# Antibody Fv designs against ferrous iron transport protein A

The starting design was an antibody Fv modelled against ferrous iron transport protein A from Atopobiaceae.

Target: MAEAPVASSGGGPALPLSLANPGSVLTVRKVRRGAAAQHLANLGFVEGAQVRVVNQTSAGTIVSIKGSQLGLDRDTARQVMCC

Starting design: VH: QVQLVQSGAEVKKPGSSVKVSCKASGYTYKGLAIHWVRQAPGQGLEWIGYIARHFGHAEYNQKFKDKATITADESTNTAYMELSSLRSEDTAVYYCARFAATGSYWGQGTLVTVSS VL: DIQMTQSPSTLSASVGDRVTITCSASSSINPVHWYQQKPGKAPKLLIYTEGKLSSGVPARFSGSGSGTEFTLTISSLQPDDFATYYCHQIWTVPLTFGQGTKVEVK

A model of the two together, with the target as the first chain:
Amino acid sequence: MAEAPVASSGGGPALPLSLANPGSVLTVRKVRRGAAAQHLANLGFVEGAQVRVVNQTSAGTIVSIKGSQLGLDRDTARQVMCC
Amino acid sequence: QVQLVQSGAEVKKPGSSVKVSCKASGYTYKGLAIHWVRQAPGQGLEWIGYIARHFGHAEYNQKFKDKATITADESTNTAYMELSSLRSEDTAVYYCARFAATGSYWGQGTLVTVSS
Amino acid sequence: DIQMTQSPSTLSASVGDRVTITCSASSSINPVHWYQQKPGKAPKLLIYTEGKLSSGVPARFSGSGSGTEFTLTISSLQPDDFATYYCHQIWTVPLTFGQGTKVEVK
């Protein structure tokens, strides 16, 4: 039987936050380099932080993290790698 | 540095509607939600919903989904909450608030009184 | 929906007392915030994210707990501490408050 990778918090393959299902609770692996990276870190997107996906919308991803609720546009949500 | 300033008190008749404003001043990430919370006289705090201002996307407490409509005007950095089909039970102080990892900020509250 | 149940609803206490207020969540949450509210005023944040004291809050306040059980402790009650206290979960929509605990003069 072929073995498939299974994503897990902290250990498995990471996926961008933009692809996570609503209701998912994920752990931030890293934020890809870019203009938003420091800004996202200041908002609580640091390695090991738990993030809950509240909703996926046409405009981007709504999350709950570190006591905040915020919307990340599509490009920004793609930069947050989670497992 | 961050302030949330709400519109003034309103007195309304049953069956009418009211629109409360919440203007943010100072720097904030535009995607950070602005929340609405109510407190009826002598009662506890109830969360109504929030808006992610840049998106115009709102999330609601199921209890208020047919009562409240939350919107925002990104150009004026202002959030709005409209309450429809007002009843005496809607009499309360309505707060807007920002909840963030570094703390919270609250508007001064807007008293909405519904009486015949 | 996550229900937040505070205990007690009302607490009579004297200056100098150690006061403990508990908050029980119907399912696991992270984090819990604690607010103090006095009549006619907006709530004031005391404890946020993982038990941190908000700026300007006296060290006699502390928050602890995880999962579903959380406590707010005032180590030595002061006259300024007679107020109503709320716990608040901000993890899962709908965000919910506890029903409040009024701390009043014995």

Numbering runs sequentially along each chain. Antibody residues carry VH or VL, and unprefixed residues are the target's. All structures and outcomes come from a predictive model, and real binding may differ.

The Fv sat along the target strand from Ser68 to Asp73. The backbones of VH Gly31 and VH Ala33 hydrogen-bonded to those of Gly71 and Gln69. CDR-H2 covered the neighbouring strand around Ile62, VH Tyr29 reached a helix at His39 and Leu43, and VL met the Lys66–Gly67 loop and Arg52. Each mutant was built on and compared with the parent sequence, the best design so far.

1. VH p.Phe55Leu + VH p.Ala100Leu + VH p.Ala101Leu changed a ring covering Ala59, Gly60, Ile62 and Gly71–Asp73, and two alanines near Lys66 and Ser68. By the model, the mutant was far less likely to bind. It had no reliable placement, so no single leucine could be blamed.

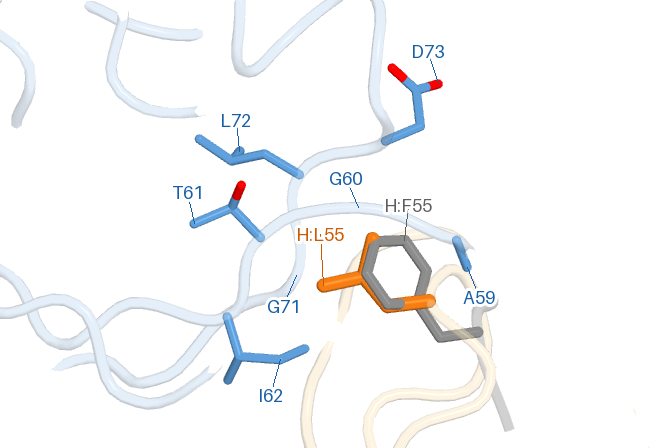
VH p.Phe55Leu on the parent's pose near Ala59, Ile62 and Gly71, with the old side chain gray, the new orange and target residues blue. The close-ups each come from a single predicted structure, whose polar contacts are dashed; the text counts only contacts that most of the models share.

2. VH p.Gly31Val + VH p.His35Leu + VH p.Ala101Gln altered residues hydrogen-bonded to Gly71, Gln69 and Ser68, respectively. Predicted binding became far less likely, and the complex was uncertain. Leucine cannot supply the histidine's hydrogen bond, which may have contributed.

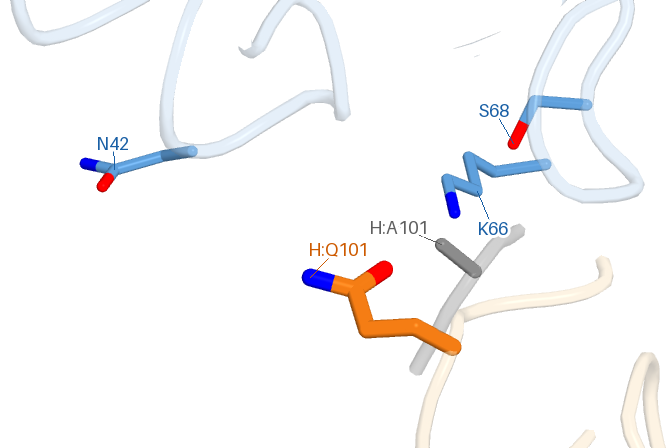
VH p.Ala101Gln on the parent's pose near Asn42, Lys66 and Ser68.

3. VH p.Leu32Arg + VH p.Ala100Met + VL p.Leu95Tyr enlarged three residues that grazed the Lys66–Leu70 stretch. The model judged binding far less likely and found no dependable orientation. A charge beside hydrophobic Leu70 was one possible cost.

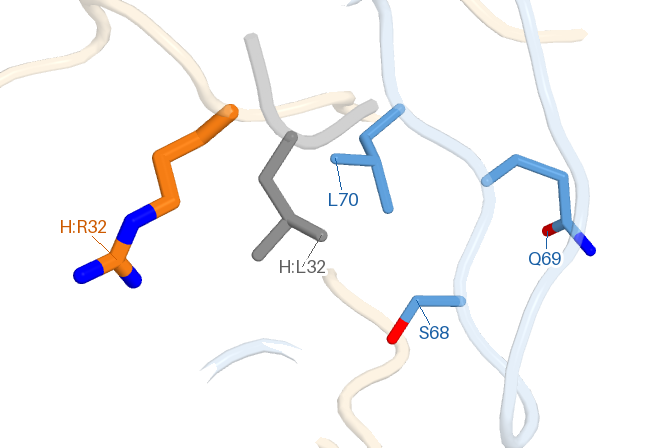
VH p.Leu32Arg on the parent's pose near Ser68, Gln69 and Leu70.

4. VH p.Gly31Thr + VH p.His57Ser + VL p.Thr92Glu changed the backbone partner of Gly71, a ring against Thr57 and Ile62, and a residue brushing Arg52. This mutant was far less likely to bind in the model, which could not place it. Serine may have left Ile62 poorly covered.

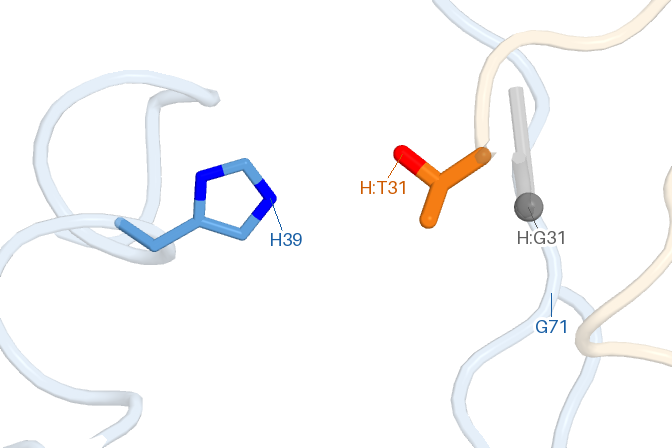
VH p.Gly31Thr on the parent's pose near His39 and Gly71.

5. VH p.Gly31Asn + VH p.Ala52Ile + VH p.Phe99Arg replaced the glycine bonded to Gly71 and two residues only lightly touching Ile62/Gly71 and Gly67/Ser68. The model rated it more likely to bind, and it became the parent sequence. VH Asn31 added a second hydrogen bond to the Gly71 backbone, VH Ile52 packed against Leu70, and VH Arg99 bonded to the Gly67 backbone. Filling a hydrophobic gap and satisfying backbone groups probably helped, though the shares were not separable.

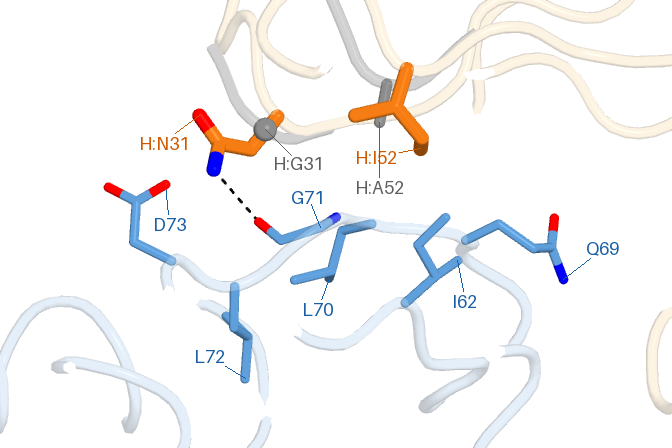
VH p.Gly31Asn + VH p.Ala52Ile near Ile62, Leu70 and Gly71.

6. VH p.Ala33Asn + VH p.His57Ile + VL p.Trp91Thr altered contacts with Gln69, Thr57/Ile62 and Val25/Arg52, respectively. Binding was far less likely by the model, with no trustworthy complex. Crowding at Gln69 or the loss of two rings could have been responsible.

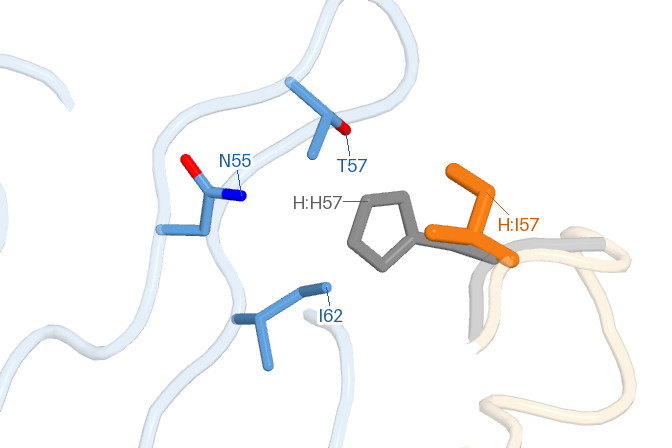
VH p.His57Ile on the parent's pose near Asn55, Thr57 and Ile62.

7. VH p.Tyr50Ile + VH p.Ile52Thr + VL p.Thr92Tyr changed residues packed against Gln69 and Leu70 and one now hydrogen-bonded to Arg52. The predicted chance of binding fell sharply, and the placement was unreliable. A polar threonine may have been a poor neighbour for Leu70.

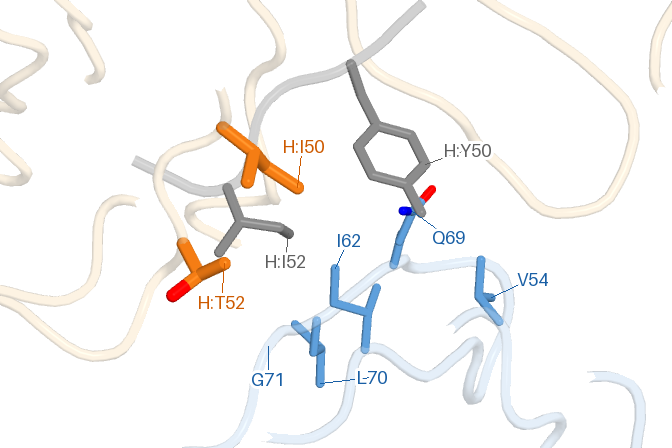
VH p.Ile52Thr + VH p.Tyr50Ile near Ile62, Gln69 and Leu70.

8. VH p.Tyr29Phe + VL p.Asn30Tyr + VL p.Trp91Phe changed a tyrosine on His39 and Leu43, an asparagine skimming Gln50, and the tryptophan over Val25 and Arg52. The mutant was less likely to bind, by the model. VL Tyr30 packed against Gln50, but VH Phe29 lacked the hydrogen bond to His39, VL Phe91 missed Val25, and VL Ile90 lost its backbone bond to Gln69. Those losses apparently outweighed the gain.

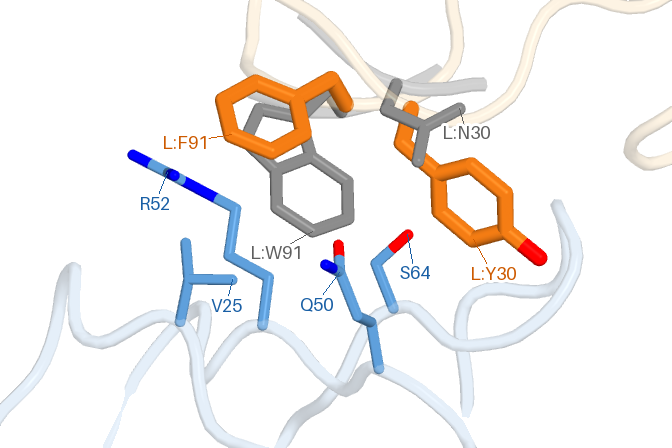
VL p.Trp91Phe + VL p.Asn30Tyr near Val25, Gln50 and Arg52.

9. VH p.Ala100Tyr put a large ring in place of a residue that grazed Ser68. The modelled likelihood of binding hardly moved, and the parent sequence stayed. The tyrosine only brushed Leu43 and Ser68, suggesting spare room with little to grip.

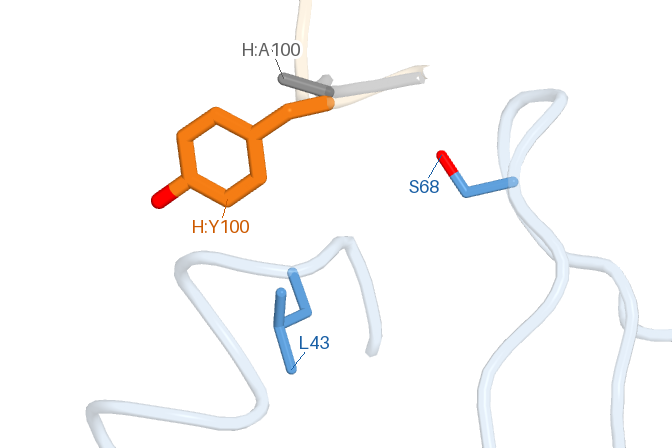
VH p.Ala100Tyr near Leu43 and Ser68.

10. VH p.Ala33Gln + VH p.Ile52Met + VH p.Phe55Trp changed the residues against Gln69, Leu70 and the patch around Gly60 and Gly71. The model made binding far less likely and settled on no clear arrangement. Longer or bulkier side chains may have held the Fv off the strand.

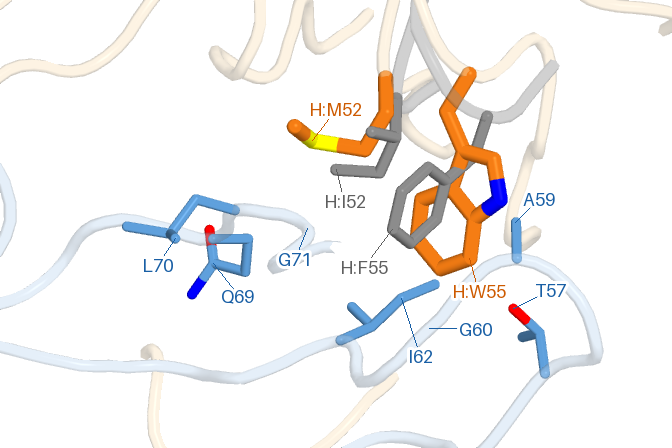
VH p.Phe55Trp + VH p.Ile52Met on the parent's pose near Gly60, Ile62 and Leu70.

11. VH p.Asn31Leu replaced the amide that packed against Gly71 and bonded to its backbone. The mutant was about as likely to bind, by the model, and was not kept. Only the backbone-to-backbone bond remained, so the side-chain bond seemed dispensable.

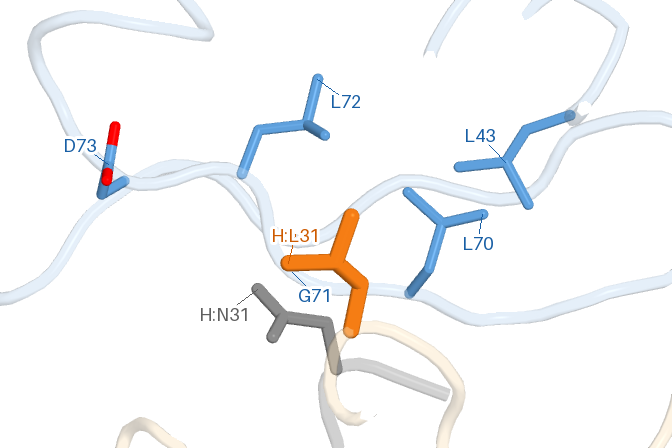
VH p.Asn31Leu near Leu43, Leu70 and Gly71.

12. VH p.Tyr29Lys + VH p.Ala33Glu + VH p.Arg99Val altered contacts with His39/Leu43, Gln69 and the Gly67 backbone. Binding became far less likely in the prediction, which gave no credible complex. This was another larger residue at VH 33, hinting at limited space, though the other mutations also removed hydrogen-bonding groups.

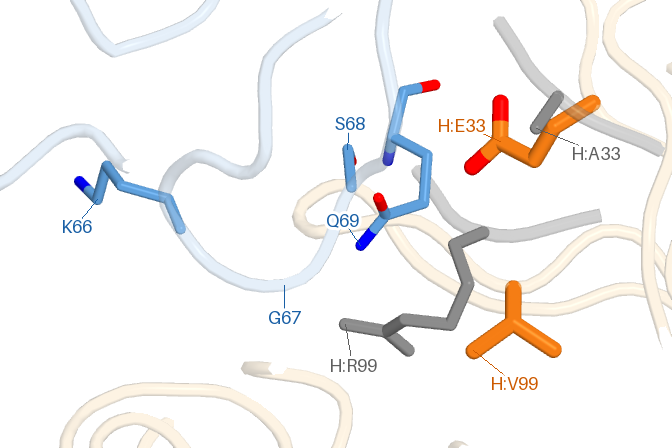
VH p.Ala33Glu + VH p.Arg99Val near Gly67, Ser68 and Gln69.

13. VH p.Ile52Thr changed only the residue packed against Leu70. That was enough for the model to rate binding far less likely, without a reliable placement. Since the starting design had docked with alanine here, a hydroxyl in hydrophobic surroundings was a likelier cause than size alone. This mutation could also account for mutant 7.

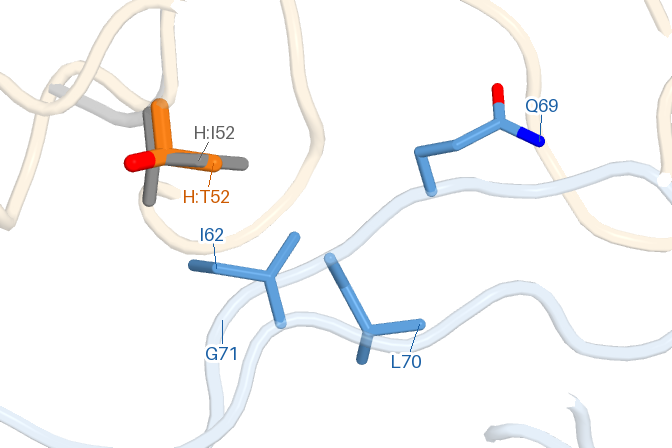
VH p.Ile52Thr near Ile62, Leu70 and Gly71.

14. VH p.Asn31Thr + VH p.Tyr50Gln + VH p.Ala101Leu changed residues against Gly71 and Gln69 and one skimming Ser68. By the model, binding was about as likely as before, so the parent sequence stood. VH Thr31 kept the backbone bond, VH Gln50 still met Gln69, and VH Leu101 reached Leu43. VH His35 traded its Gln69 hydrogen bond for packing. These positions appeared tolerant, although gains and losses may have cancelled.

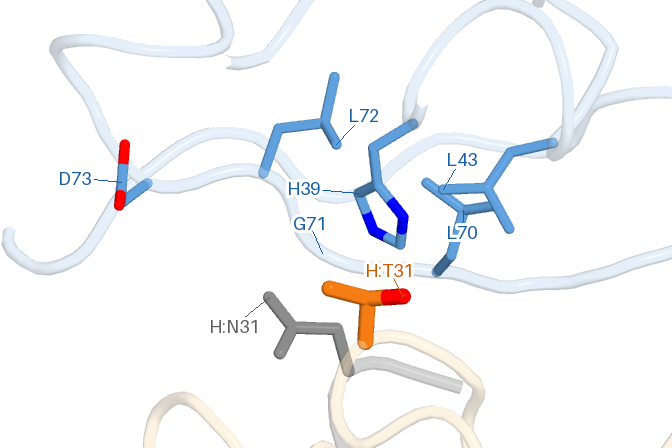
VH p.Asn31Thr near His39, Leu43 and Gly71.

15. VH p.Tyr50Trp + VH p.Phe55Gly + VH p.Arg99Ser altered contacts with Gln69, the Gly60/Gly71 patch and the Gly67 backbone. The mutant was predicted to be far less likely to bind and could not be placed with confidence. Glycine would leave the patch bare, and serine was probably too short to reach Gly67.

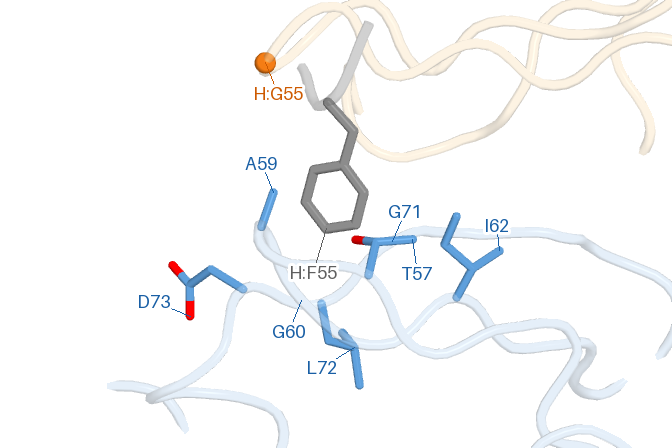
VH p.Phe55Gly on the parent's pose near Gly60, Ile62 and Gly71.

16. VH p.Phe55Leu changed just the ring lying over Ala59, Gly60, Ile62 and Gly71–Asp73. The model found it far more likely to bind, making it the parent sequence. The leucine kept Ala59, Gly60, Gly71 and Asp73, while VH Asn31 gained His39 and Leu43 and VH Ile52 reached Gly71. VL lost hydrogen bonds to Ser64 and Arg52. The smaller side chain perhaps let VH seat better. Mutant 1 had included this mutation, so its other mutations or earlier background presumably explained that result.

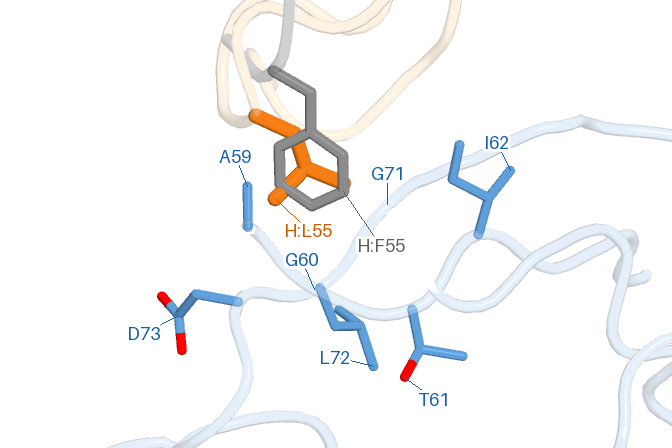
VH p.Phe55Leu near Ala59, Gly60, Gly71 and Asp73.

17. VH p.Asn31Arg + VH p.Leu32Tyr + VL p.Leu95Ile changed the residue spanning His39, Leu43 and Gly71, one against Leu70, and one grazing Gln69. Modelled binding became less likely. VH Arg31 formed a salt bridge with Asp73, VH Tyr32 added Leu43 and Ser68, and VL gained hydrogen bonds. However, VH Ile52 left Leu70, and VH Arg99 and VL His33 lost contacts with the Lys66–Gly67 loop. The added bulk may have shifted the Fv.

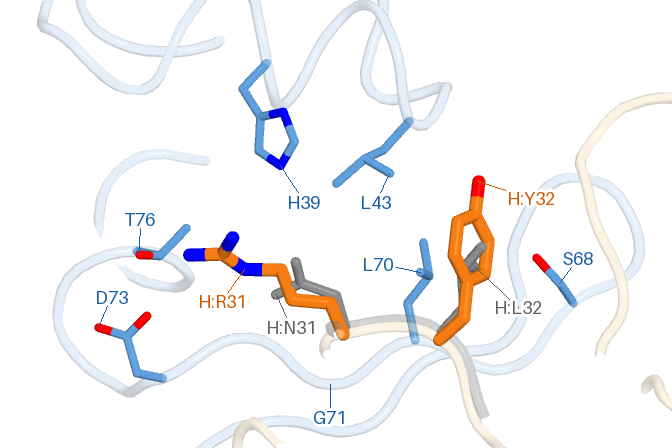
VH p.Asn31Arg + VH p.Leu32Tyr near His39, Leu70 and Asp73.

18. VH p.Leu32Ile + VH p.His54Ile + VL p.Ile90Gly changed a leucine against Leu70, a histidine bonded to Asp73, and an isoleucine on Gly67 whose backbone bonded to Gln69. The mutant was more likely to bind, by the model, and was kept. VH Ile32 touched both Leu43 and Leu70, VH Ile54 gave up the Asp73 bond, and the VL Gly90 backbone bonded to both Ser64 and Gln69. Glycine may have allowed a closer approach, but no mutation was tested alone.

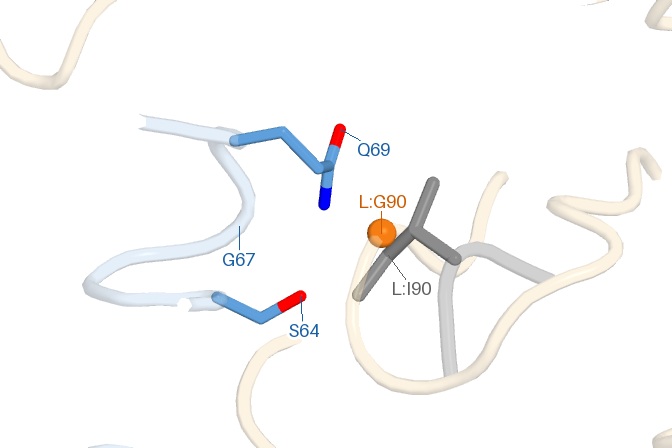
VL p.Ile90Gly near Ser64, Gly67 and Gln69.

Mutant 18 was the best overall, combining the mutations of mutants 5, 16 and 18. It had a confidently predicted interface and was far more likely to bind than the starting design, by the model.

Final design: VH: QVQLVQSGAEVKKPGSSVKVSCKASGYTYKNIAIHWVRQAPGQGLEWIGYIIRILGHAEYNQKFKDKATITADESTNTAYMELSSLRSEDTAVYYCARRAATGSYWGQGTLVTVSS VL: DIQMTQSPSTLSASVGDRVTITCSASSSINPVHWYQQKPGKAPKLLIYTEGKLSSGVPARFSGSGSGTEFTLTISSLQPDDFATYYCHQGWTVPLTFGQGTKVEVK

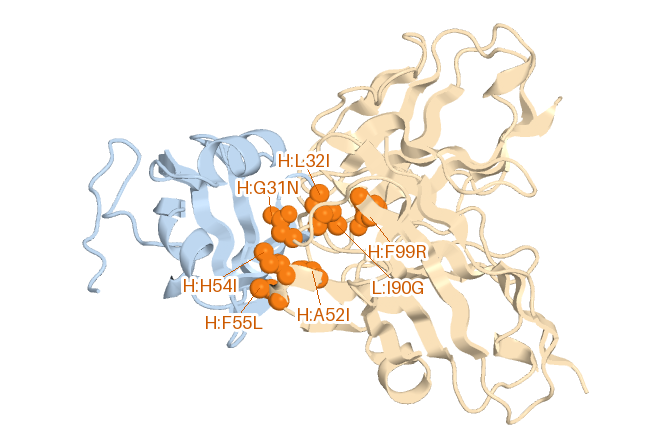
The final complex, with the target pale blue, the Fv pale orange and side chains differing from the start as orange spheres.

The predictions favored a binder that paired its backbone with Gln69 and Gly71 through VH 33 and VH 31, with alanine at the former and some freedom at the latter. They favored medium aliphatic residues over the target's hydrophobic surface, most clearly leucine at VH 55 and isoleucine at VH 52, with isoleucine at VH 32 less well established. The best design also had VH His35 and VH Arg99 bonded to Gln69, glycine at VL 90 beside Ser64, and VL Trp91 over Val25 and Arg52. The clearest thing to avoid was threonine at VH 52. Larger residues at VH 33, glycine or tryptophan at VH 55, and loss of the rings at VH 57 or VL 91 were suspect, though seen only in combinations.